# Substitutions in a minibinder designed against a Streptomyces 5'-deoxynucleotidase

The starting design was a 65-residue minibinder that lay with its first two helices against a 5'-deoxynucleotidase from Streptomyces. Every structure and binding outcome described here was computed, not measured.

Target sequence: MTDDQADKGTVGYLFEMGALKRGKRSGWWIAGVKDPETIAEHSFRTAIIGAVLAMMEGADPAKVALLCTFHDTQETRVGDIPWIGRRYLEAASNERVTADQVSKAPPAVAEGIKAVVHEYENGDSLEVLVAHDADKLECMLQGMEYLEQGYRNAQEWVDTTRAKLKTPSALALAEAAQGMSSIEWKHTYLG

Starting design: RLEEALGNPSELYVYALQLARKAKKQGDPEGEEELQEMYKMALSDDDDDEEEIIAFIRYLEERYQ

Modelled complex:
Amino acid sequence: MTDDQADKGTVGYLFEMGALKRGKRSGWWIAGVKDPETIAEHSFRTAIIGAVLAMMEGADPAKVALLCTFHDTQETRVGDIPWIGRRYLEAASNERVTADQVSKAPPAVAEGIKAVVHEYENGDSLEVLVAHDADKLECMLQGMEYLEQGYRNAQEWVDTTRAKLKTPSALALAEAAQGMSSIEWKHTYLG
Amino acid sequence: RLEEALGNPSELYVYALQLARKAKKQGDPEGEEELQEMYKMALSDDDDDEEEIIAFIRYLEERYQ
């Protein structure tokens, strides 16, 4: 692989990641949200939450943020398949899709991204546990925001994601979020 | 304790993690292995076998409390 071909392969991957900015989190369609958040928007807040949880748990926030950033990048190719869709569709593993996505990038990039996705999918560290909780907590907060907008069926997402949290810090934040408005931070700033 | 967490899978995992952290903090040579086992159980496939985590909690309680 020449240096020019490797750079073009890397840019191809970076252009592919742009599709995350347009792909929708399709589960919210089932709750009645016509124009839900994109996969990129979900991934960004998951990385923020993951870094915060890592700081609270004594984990490595940079590692957790990296895991969160890449955890759904395969959805450019397979889409965001809602739970009900999994009864009818089978997709290649995230690791297999990731390997294809980076196959024309230089080895350092390809192996680095594959390692991050492998760790997120198969790892057993505190960082991986925190990254998975960040994904669930992000979804819980998004469901609460949709509830404020009148999507009452989003309550099911709030309840199910909260029930799956497994770190003390994520559970504490979920409990603190109960009864809060999504704009409460603005009020305490102005008060 | 265990009784307070029963019926709440999230609280079971949180309690187990706290016990495993206590074992490591006590300097027991197996304390790191207990933490590792806890992470594996928390990250295992999501049929969430409450009996498995409960058994692990009881093991930790007997050994480290």
């Amino acid at each position: 692989m020449t240096d020019d071909q490797a750079d073009k392969g890397t840019v191809g991957y970076l252009f592919e990641m742009g599709a995350l900015k347009r792909g929708k989190r399709s589960g919210w369609w089932i709750a009645g949200v016509k124009d839900p958040e994109t996969i990129a928007e979900h991934s960004f807040r998951t990385a923020i939450i993951g870094a915060v949880l890592a700081m609270m748990e004594g984990a490595d926030p940079a590692k957790v943020a990296l895991l969160c950033t890449f955890h759904d990048t395969q959805e450019t190719r397979v889409g965001d398949i809602p739970w009900i869709g999994r009864r009818y569709l089978e997709a290649a593993s995230n690791e297999r899709v990731t390997a294809d996505q980076v196959s024309k990038a230089p080895p350092a990039v390809a192996e680095g991204i594959k390692a991050v996705v492998h760790e997120y999918e198969n790892g057993d560290s505190l960082e991986v546990l925190v990254a998975h909780d960040a994904d669930k907590l992000e979804c819980m907060l998004q469901g609460m925001e949709y509830l404020e907008q009148g999507y009452r069926n989003a309550q099911e997402w709030v309840d199910t994601t909260r029930a799956k949290l497994k770190t003390p810090s994520a559970l504490a934040l979920a409990e603190a979020a109960q009864g809060m408005s999504s704009i409460e931070w603005k009020h305490t700033y102005l008060g | 304790r265990l009784e307070e967490a029963l019926g709440n899978p999230s609280e079971l995992y949180v309690y187990a993690l706290q016990l495993a952290r206590k074992a490591k903090k006590q300097g027991d040579p197996e304390g790191e292995e207990e933490l590792q086992e806890m992470y594996k159980m928390a990250l295992s496939d999501d049929d969430d076998d409450e009996e498995e985590i409960i058994a692990f909690i009881r093991y930790l309680e007997e050994r480290y409390q």

On binder helix 1, V14 and L17 covered the area around target P168, flanked by a hydrogen bond from S10 to the target backbone and a salt bridge from R21 to target E57. On helix 2, Q36, Y39, K40, A42 and L43 lined the target stretch from D124 to H132. Each mutant was made from the running best, initially this design, and compared with it.

## V14W+Y39D+K40E

Binder V14 rested against target T167, P168 and L171, while Y39 covered target D124, S125 and L126, and K40 also touched D124. Predicted binding was much weaker with the three substitutions, and the mutant could not be placed reliably. The new carboxylates may have been repelled by target D124, and tryptophan may have been too large for the valine's site.

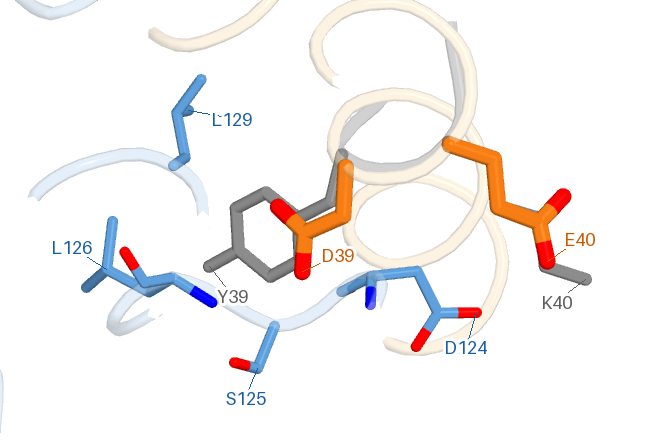
Y39D and K40E overlaid on the earlier pose, with old side chains in gray, new ones in orange and target D124, S125, L126 and L129 in blue. Here and below, any dashes link polar atoms that lie close in one sampled model; some don't hold up in repeat predictions, and the text doesn't count them.

## V14E+L17I+Q18N

All three original residues faced target P168, with V14 and L17 packed against it and Q18 only grazing it. The combination was computed to be highly unfavorable. No dependable binding mode emerged, plausibly because glutamate at position 14 brought a charge onto a nonpolar patch, where shedding water is costly.

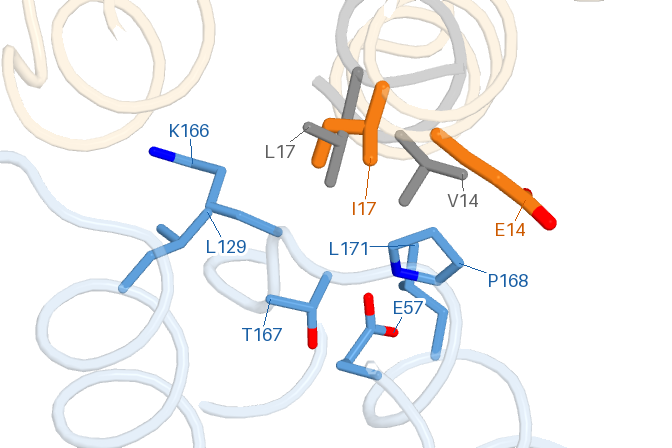
V14E and L17I beside target T167, P168 and L171.

## R21K+A42G+L43P

Binder R21 paired with target E57, A42 met target L129 and K166, and L43 lay against target D124, V128, L129 and H132. These substitutions were predicted to weaken binding greatly, leaving the binder's position uncertain. Adjacent glycine and proline probably destabilized the end of helix 2, where the backbone of A42 had hydrogen-bonded to target K166.

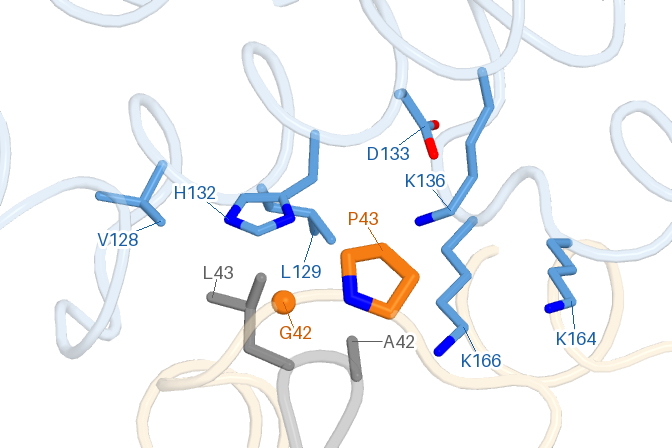
L43P and A42G overlaid on the earlier pose, near target V128, L129, H132 and K166.

## Y13E+K40F+L43F

Binder Y13 leaned on target K166, K40 on target D124, and L43 on the target surface around V128 and L129. The mutant had far weaker predicted binding and no well-defined interface. Glutamate may have been a poor replacement for a ring lying along a lysine, and either phenylalanine could have crowded helix 2.

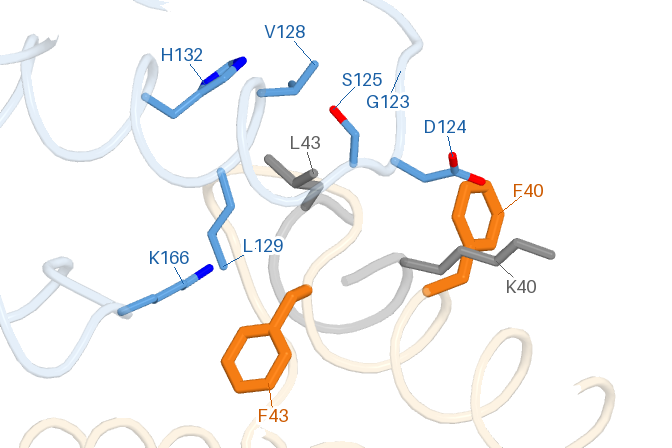
L43F and K40F on the earlier pose, with target D124, V128, L129 and H132.

## P9M+E11R+R21D

Binder P9 brushed target A163, E11 sat near the like-charged target E175, and R21 formed the salt bridge to target E57. A large weakening of binding was predicted, with no trustworthy placement. Aspartate at position 21 would turn an attraction to target E57 into a repulsion, although the separate effects of the substitutions could not be resolved.

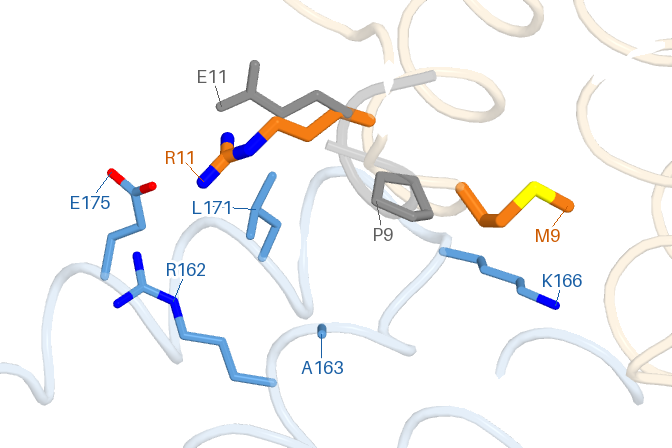
E11R and P9M on the earlier pose, with target R162, A163 and E175.

## L17I+Y39S+D48R

Binder L17 touched target P168 and Y39 spanned target D124 to L126, whereas the loop residue D48 had no lasting contact. This set was computed to be strongly unfavorable, and the geometry of the complex was unresolved. Loss of the broad tyrosine surface was one likely cause, since serine is too short to replace it.

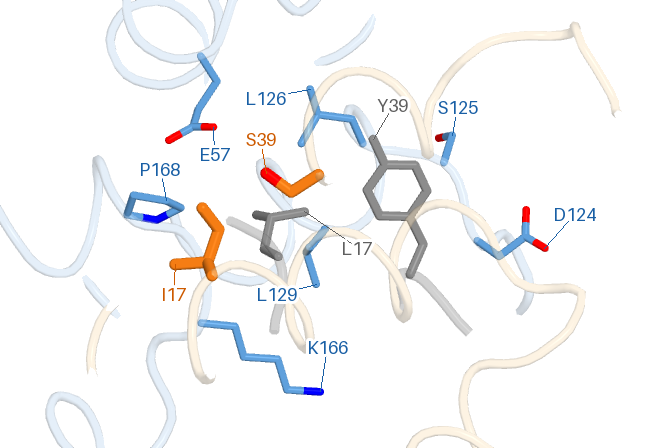
L17I and Y39S near target D124, S125, L126 and P168.

## Q36G+L43F+D48E

Binder Q36 hydrogen-bonded to the backbone and side chain of target D124, L43 packed nearby, and D48 had no stable partner. Predicted binding became much weaker, without a credible docked arrangement. Glycine removed the amide side chain and may have loosened the helix, while phenylalanine may again have fitted the leucine's site poorly.

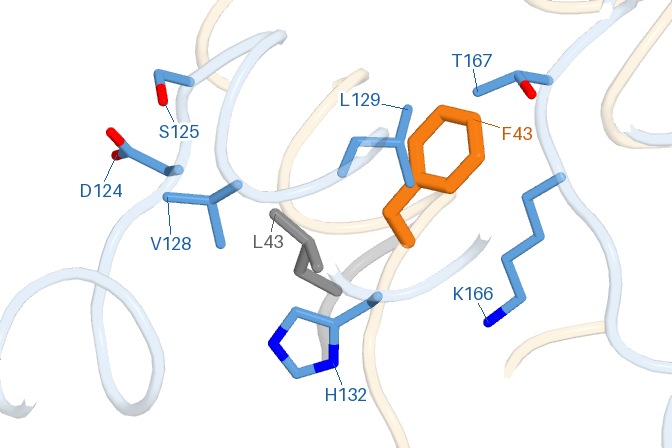
L43F overlaid on the earlier pose, among target D124, V128, L129 and H132.

## S10L+E11F+A42D

Binder S10 hydrogen-bonded to the backbone of target L165, E11 lay near target E175, and A42 fitted against target L129 and K166. Together the substitutions were predicted to weaken binding severely. The new contacts could not be assigned, but leucine lacks the serine hydroxyl, and aspartate would probably be hard to bury against target L129.

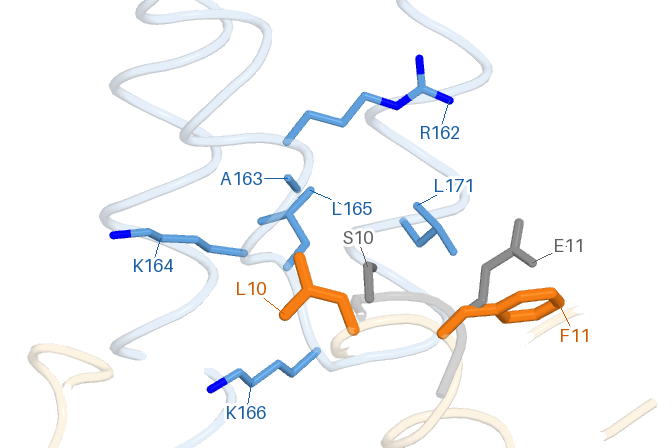
S10L and E11F on the earlier pose, with target R162, A163, L165 and L171.

## L17F+Q18K+K40R

Binder L17 packed only against target P168, which Q18 also skimmed, and K40 touched target D124 without forming a salt bridge. Predicted binding was much stronger, and this mutant became the running best.

F17 reached across target L126, L129, T167 and P168, and R40 formed a salt bridge with target D124, while K18 made no persistent contact. Elsewhere, binder R21 gained a hydrogen bond to the backbone of target E57, and binder Y39 lost its contact with target D124. The larger ring plausibly joined two nonpolar patches into a continuous interface, but the new ion pair may also have contributed, and neither was tested alone.

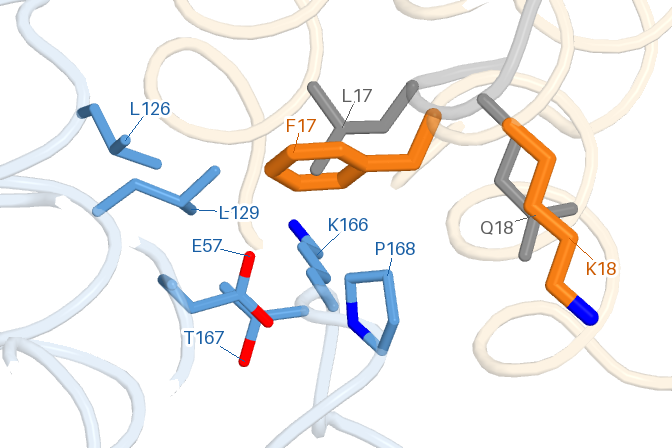
L17F and Q18K with target L126, L129, T167 and P168.

## V14S+G31A+Y39R

In the new running best, V14 contacted target P168 and L171, Y39 contacted target S125, L126 and L129, and G31 had no regular target partner. The substitutions were computed to be very unfavorable, and no reliable complex was obtained. A small polar residue at 14 and a charged one at 39 probably both suited these largely nonpolar sites less well.

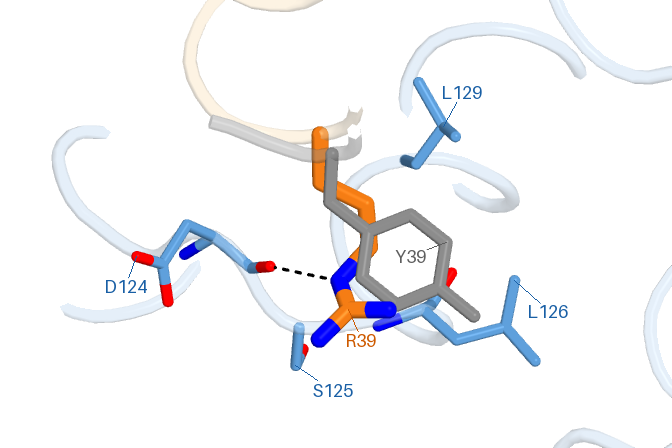
Y39R beside target D124, S125, L126 and L129.

## Y13F+V14S+R21T

Binder Y13 lay along target K166, V14 covered target P168 and L171, and R21 held target E57 through both side chain and backbone. This mutant was predicted to bind far more weakly.

F13 kept the contact with target K166, but S14 retained only target P168, and T21 no longer engaged the target. Binder S10 gained a hydrogen bond to the backbone of target A163, and binder F17 reached target E57. These gains apparently did not offset the lost salt bridge and reduced nonpolar packing.

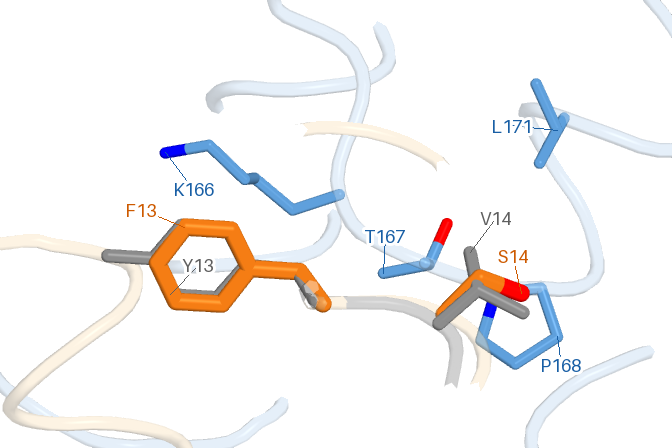
V14S and Y13F with target K166, T167, P168 and L171.

## Y13F+R21L+D48V

Binder Y13 and R21 engaged target K166 and E57, respectively, while D48 made no consistent contact. Replacing them was predicted to weaken binding sharply, and the binder found no convincing position. Leucine cannot reproduce arginine's polar bonds to target E57, which may explain part of the loss, although an effect of the other substitutions could not be excluded.

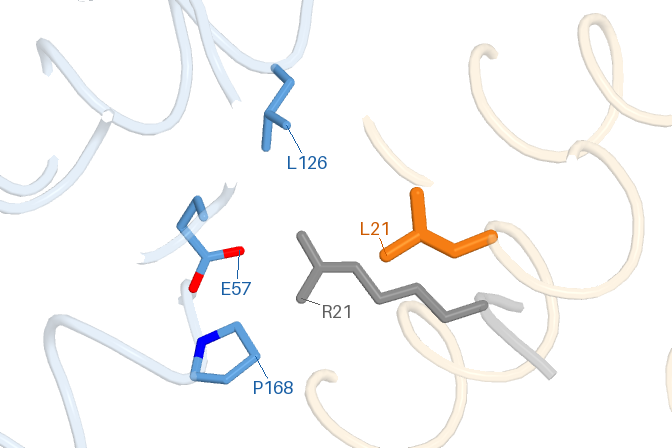
R21L near target E57, L126 and P168.

## E11A+Y13H+R21T

Binder E11 sat close to the acidic target E175, Y13 rested on target K166, and R21 bridged to target E57. Predicted binding was weaker. H13 still met target K166, whereas A11 and T21 had no lasting contacts. Binder V14 gained packing against target K166, as did binder F17 against target E57.

Losing the salt bridge probably outweighed any relief of repulsion at position 11. The setback was milder than with Y13F+V14S+R21T, perhaps because V14 was kept or because the charge of E11 was removed.

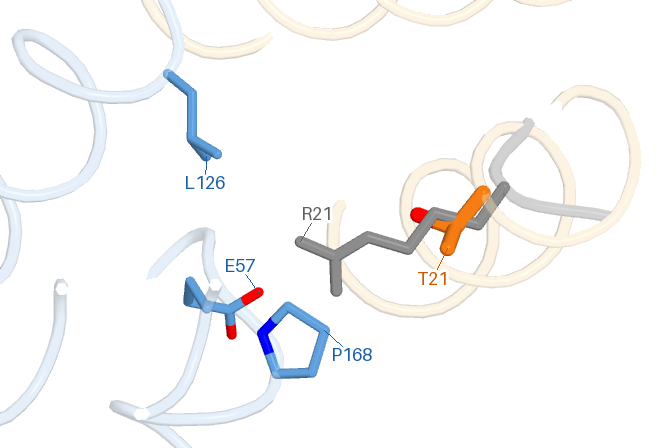
R21T with target E57, L126 and P168.

## E11K+F17D+Y39G

Binder E11 neighbored target E175, and the rings of F17 and Y39 shared target L126 and L129. The computed effect was highly unfavorable, with no interpretable interface. Removing both rings and placing a carboxylate on the nonpolar patch probably overwhelmed whatever lysine offered opposite target E175.

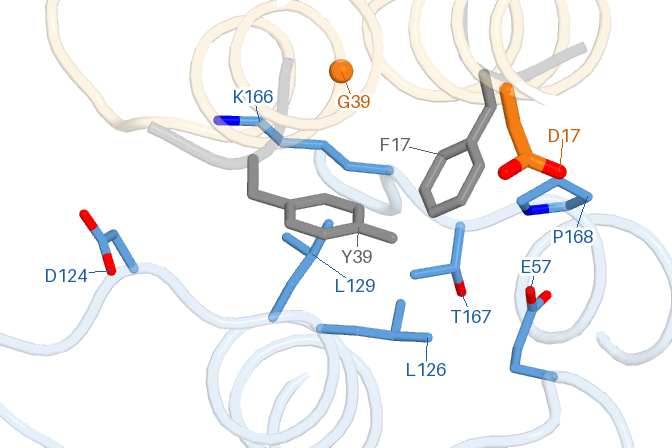
F17D and Y39G overlaid on the earlier pose, with target L126, L129, T167 and P168.

## F17L+R21Y+R40H

Binder F17 spanned the patch between target L126 and P168, while R21 and R40 paired with target E57 and D124. Predicted binding was far weaker, and the binding mode was undetermined. Leucine at 17 had supported a defined complex in the starting design, so the loss of the arginines likely added to any cost of the smaller side chain.

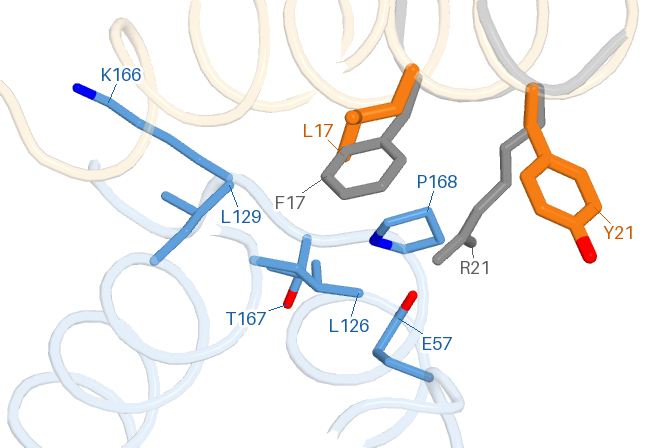
F17L and R21Y on the earlier pose, near target E57, L126, L129 and P168.

## F17W+Y39H+L43Q

Binder F17, Y39 and L43 all converged on target L129 and its neighbors. Their substitution was predicted to weaken binding markedly, and the mutant could not be docked with confidence. Tryptophan may have overfilled its site, while histidine and glutamine would have made the face of helix 2 more polar.

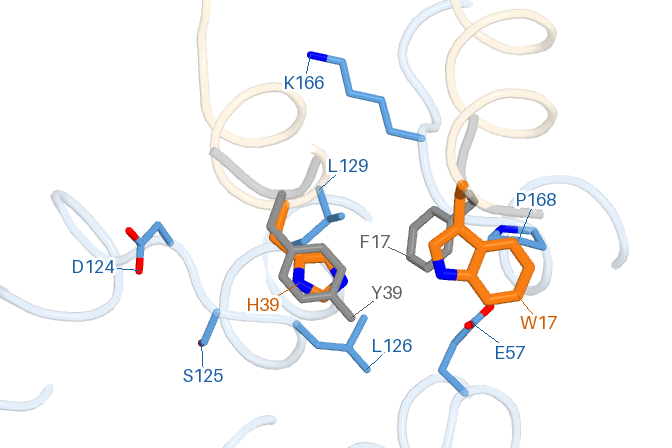
F17W and Y39H on the earlier pose, with target S125, L126, L129 and P168.

## S10N+F17M+L43A

Binder S10 touched target A163 and bonded to the backbone of target L165, F17 covered the central nonpolar patch, and L43 reached target V128, L129 and H132. This combination was computed to be strongly unfavorable and gave no dependable placement. Alanine probably left the leucine's site underfilled, and asparagine and methionine may not have matched the shapes they replaced.

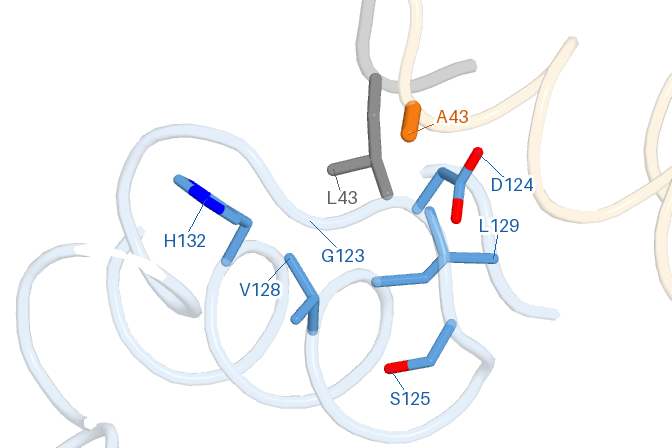
L43A with target D124, V128, L129 and H132.

## N8D+E11R+E33D

Binder N8, in a loop, and E33, on helix 2, had no stable target contacts, while E11 still faced the like charge of target E175. The substitutions were predicted to strengthen binding, and the mutant became the running best.

D8 formed a salt bridge with target R162 and R11 formed one with target E175, while D33 stayed unengaged. R11 also approached the positive target R162, a repulsion that binder D8 may have softened. Better charge matching was the likely reason for the gain, although no substitution was isolated. The result also suggested that P9M+E11R+R21D had suffered from its other substitutions rather than from E11R.

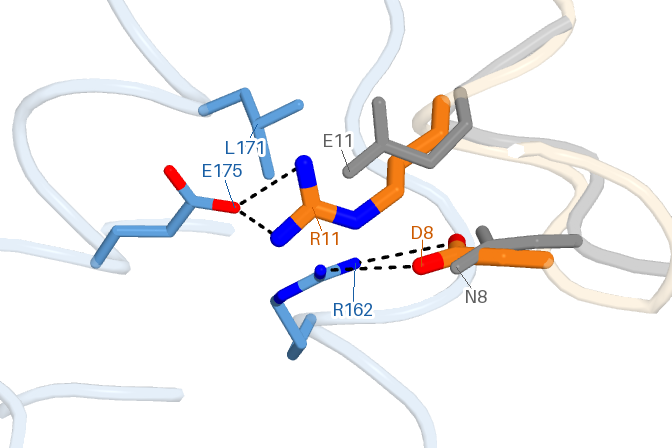
E11R and N8D with target R162, L171 and E175.

## The resulting design and the target's preferences

The best design overall carried N8D+E11R+L17F+Q18K+E33D+K40R. Its predicted binding was much stronger than that of the starting design, and its interface was modelled with confidence.

Final design: RLEEALGDPSRLYVYAFKLARKAKKQGDPEGEDELQEMYRMALSDDDDDEEEIIAFIRYLEERYQ

In this complex, binder K18 packed against target P168. The salt bridge from binder R40 to target D124 was no longer among the contacts, which left its importance uncertain.

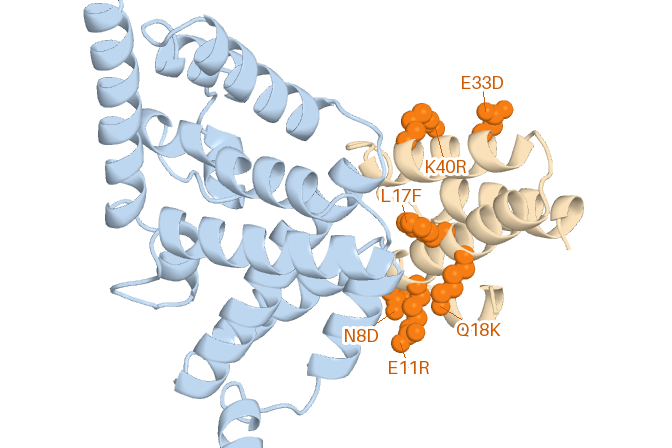
The whole final complex, with the target in pale blue, the binder in pale orange and the side chains that differ from the start as orange spheres.

The predictions favored a nonpolar center on the binder: a compact V14 against target P168 and L171, a phenyl ring at 17 linking target P168 to L126 and L129, an aromatic Y39 beside it, a small A42 against target L129 and K166, and an aliphatic L43 against target V128, L129 and H132. At binder position 13, tyrosine, phenylalanine and histidine could each lie against target K166.

Around that center, they favored hydrogen-bonding side chains, with binder S10 at the backbone of target L165 and binder Q36 at target D124. They also favored complementary charges, with binder R21, R11 and D8 opposite target E57, E175 and R162, respectively. Because substitutions were always made in groups, these preferences remained inferences. The predictions disfavored combinations that shrank the central side chains or made them polar or charged, added bulk at 14 or 43, replaced R21, or put glycine or proline on the binding face of helix 2.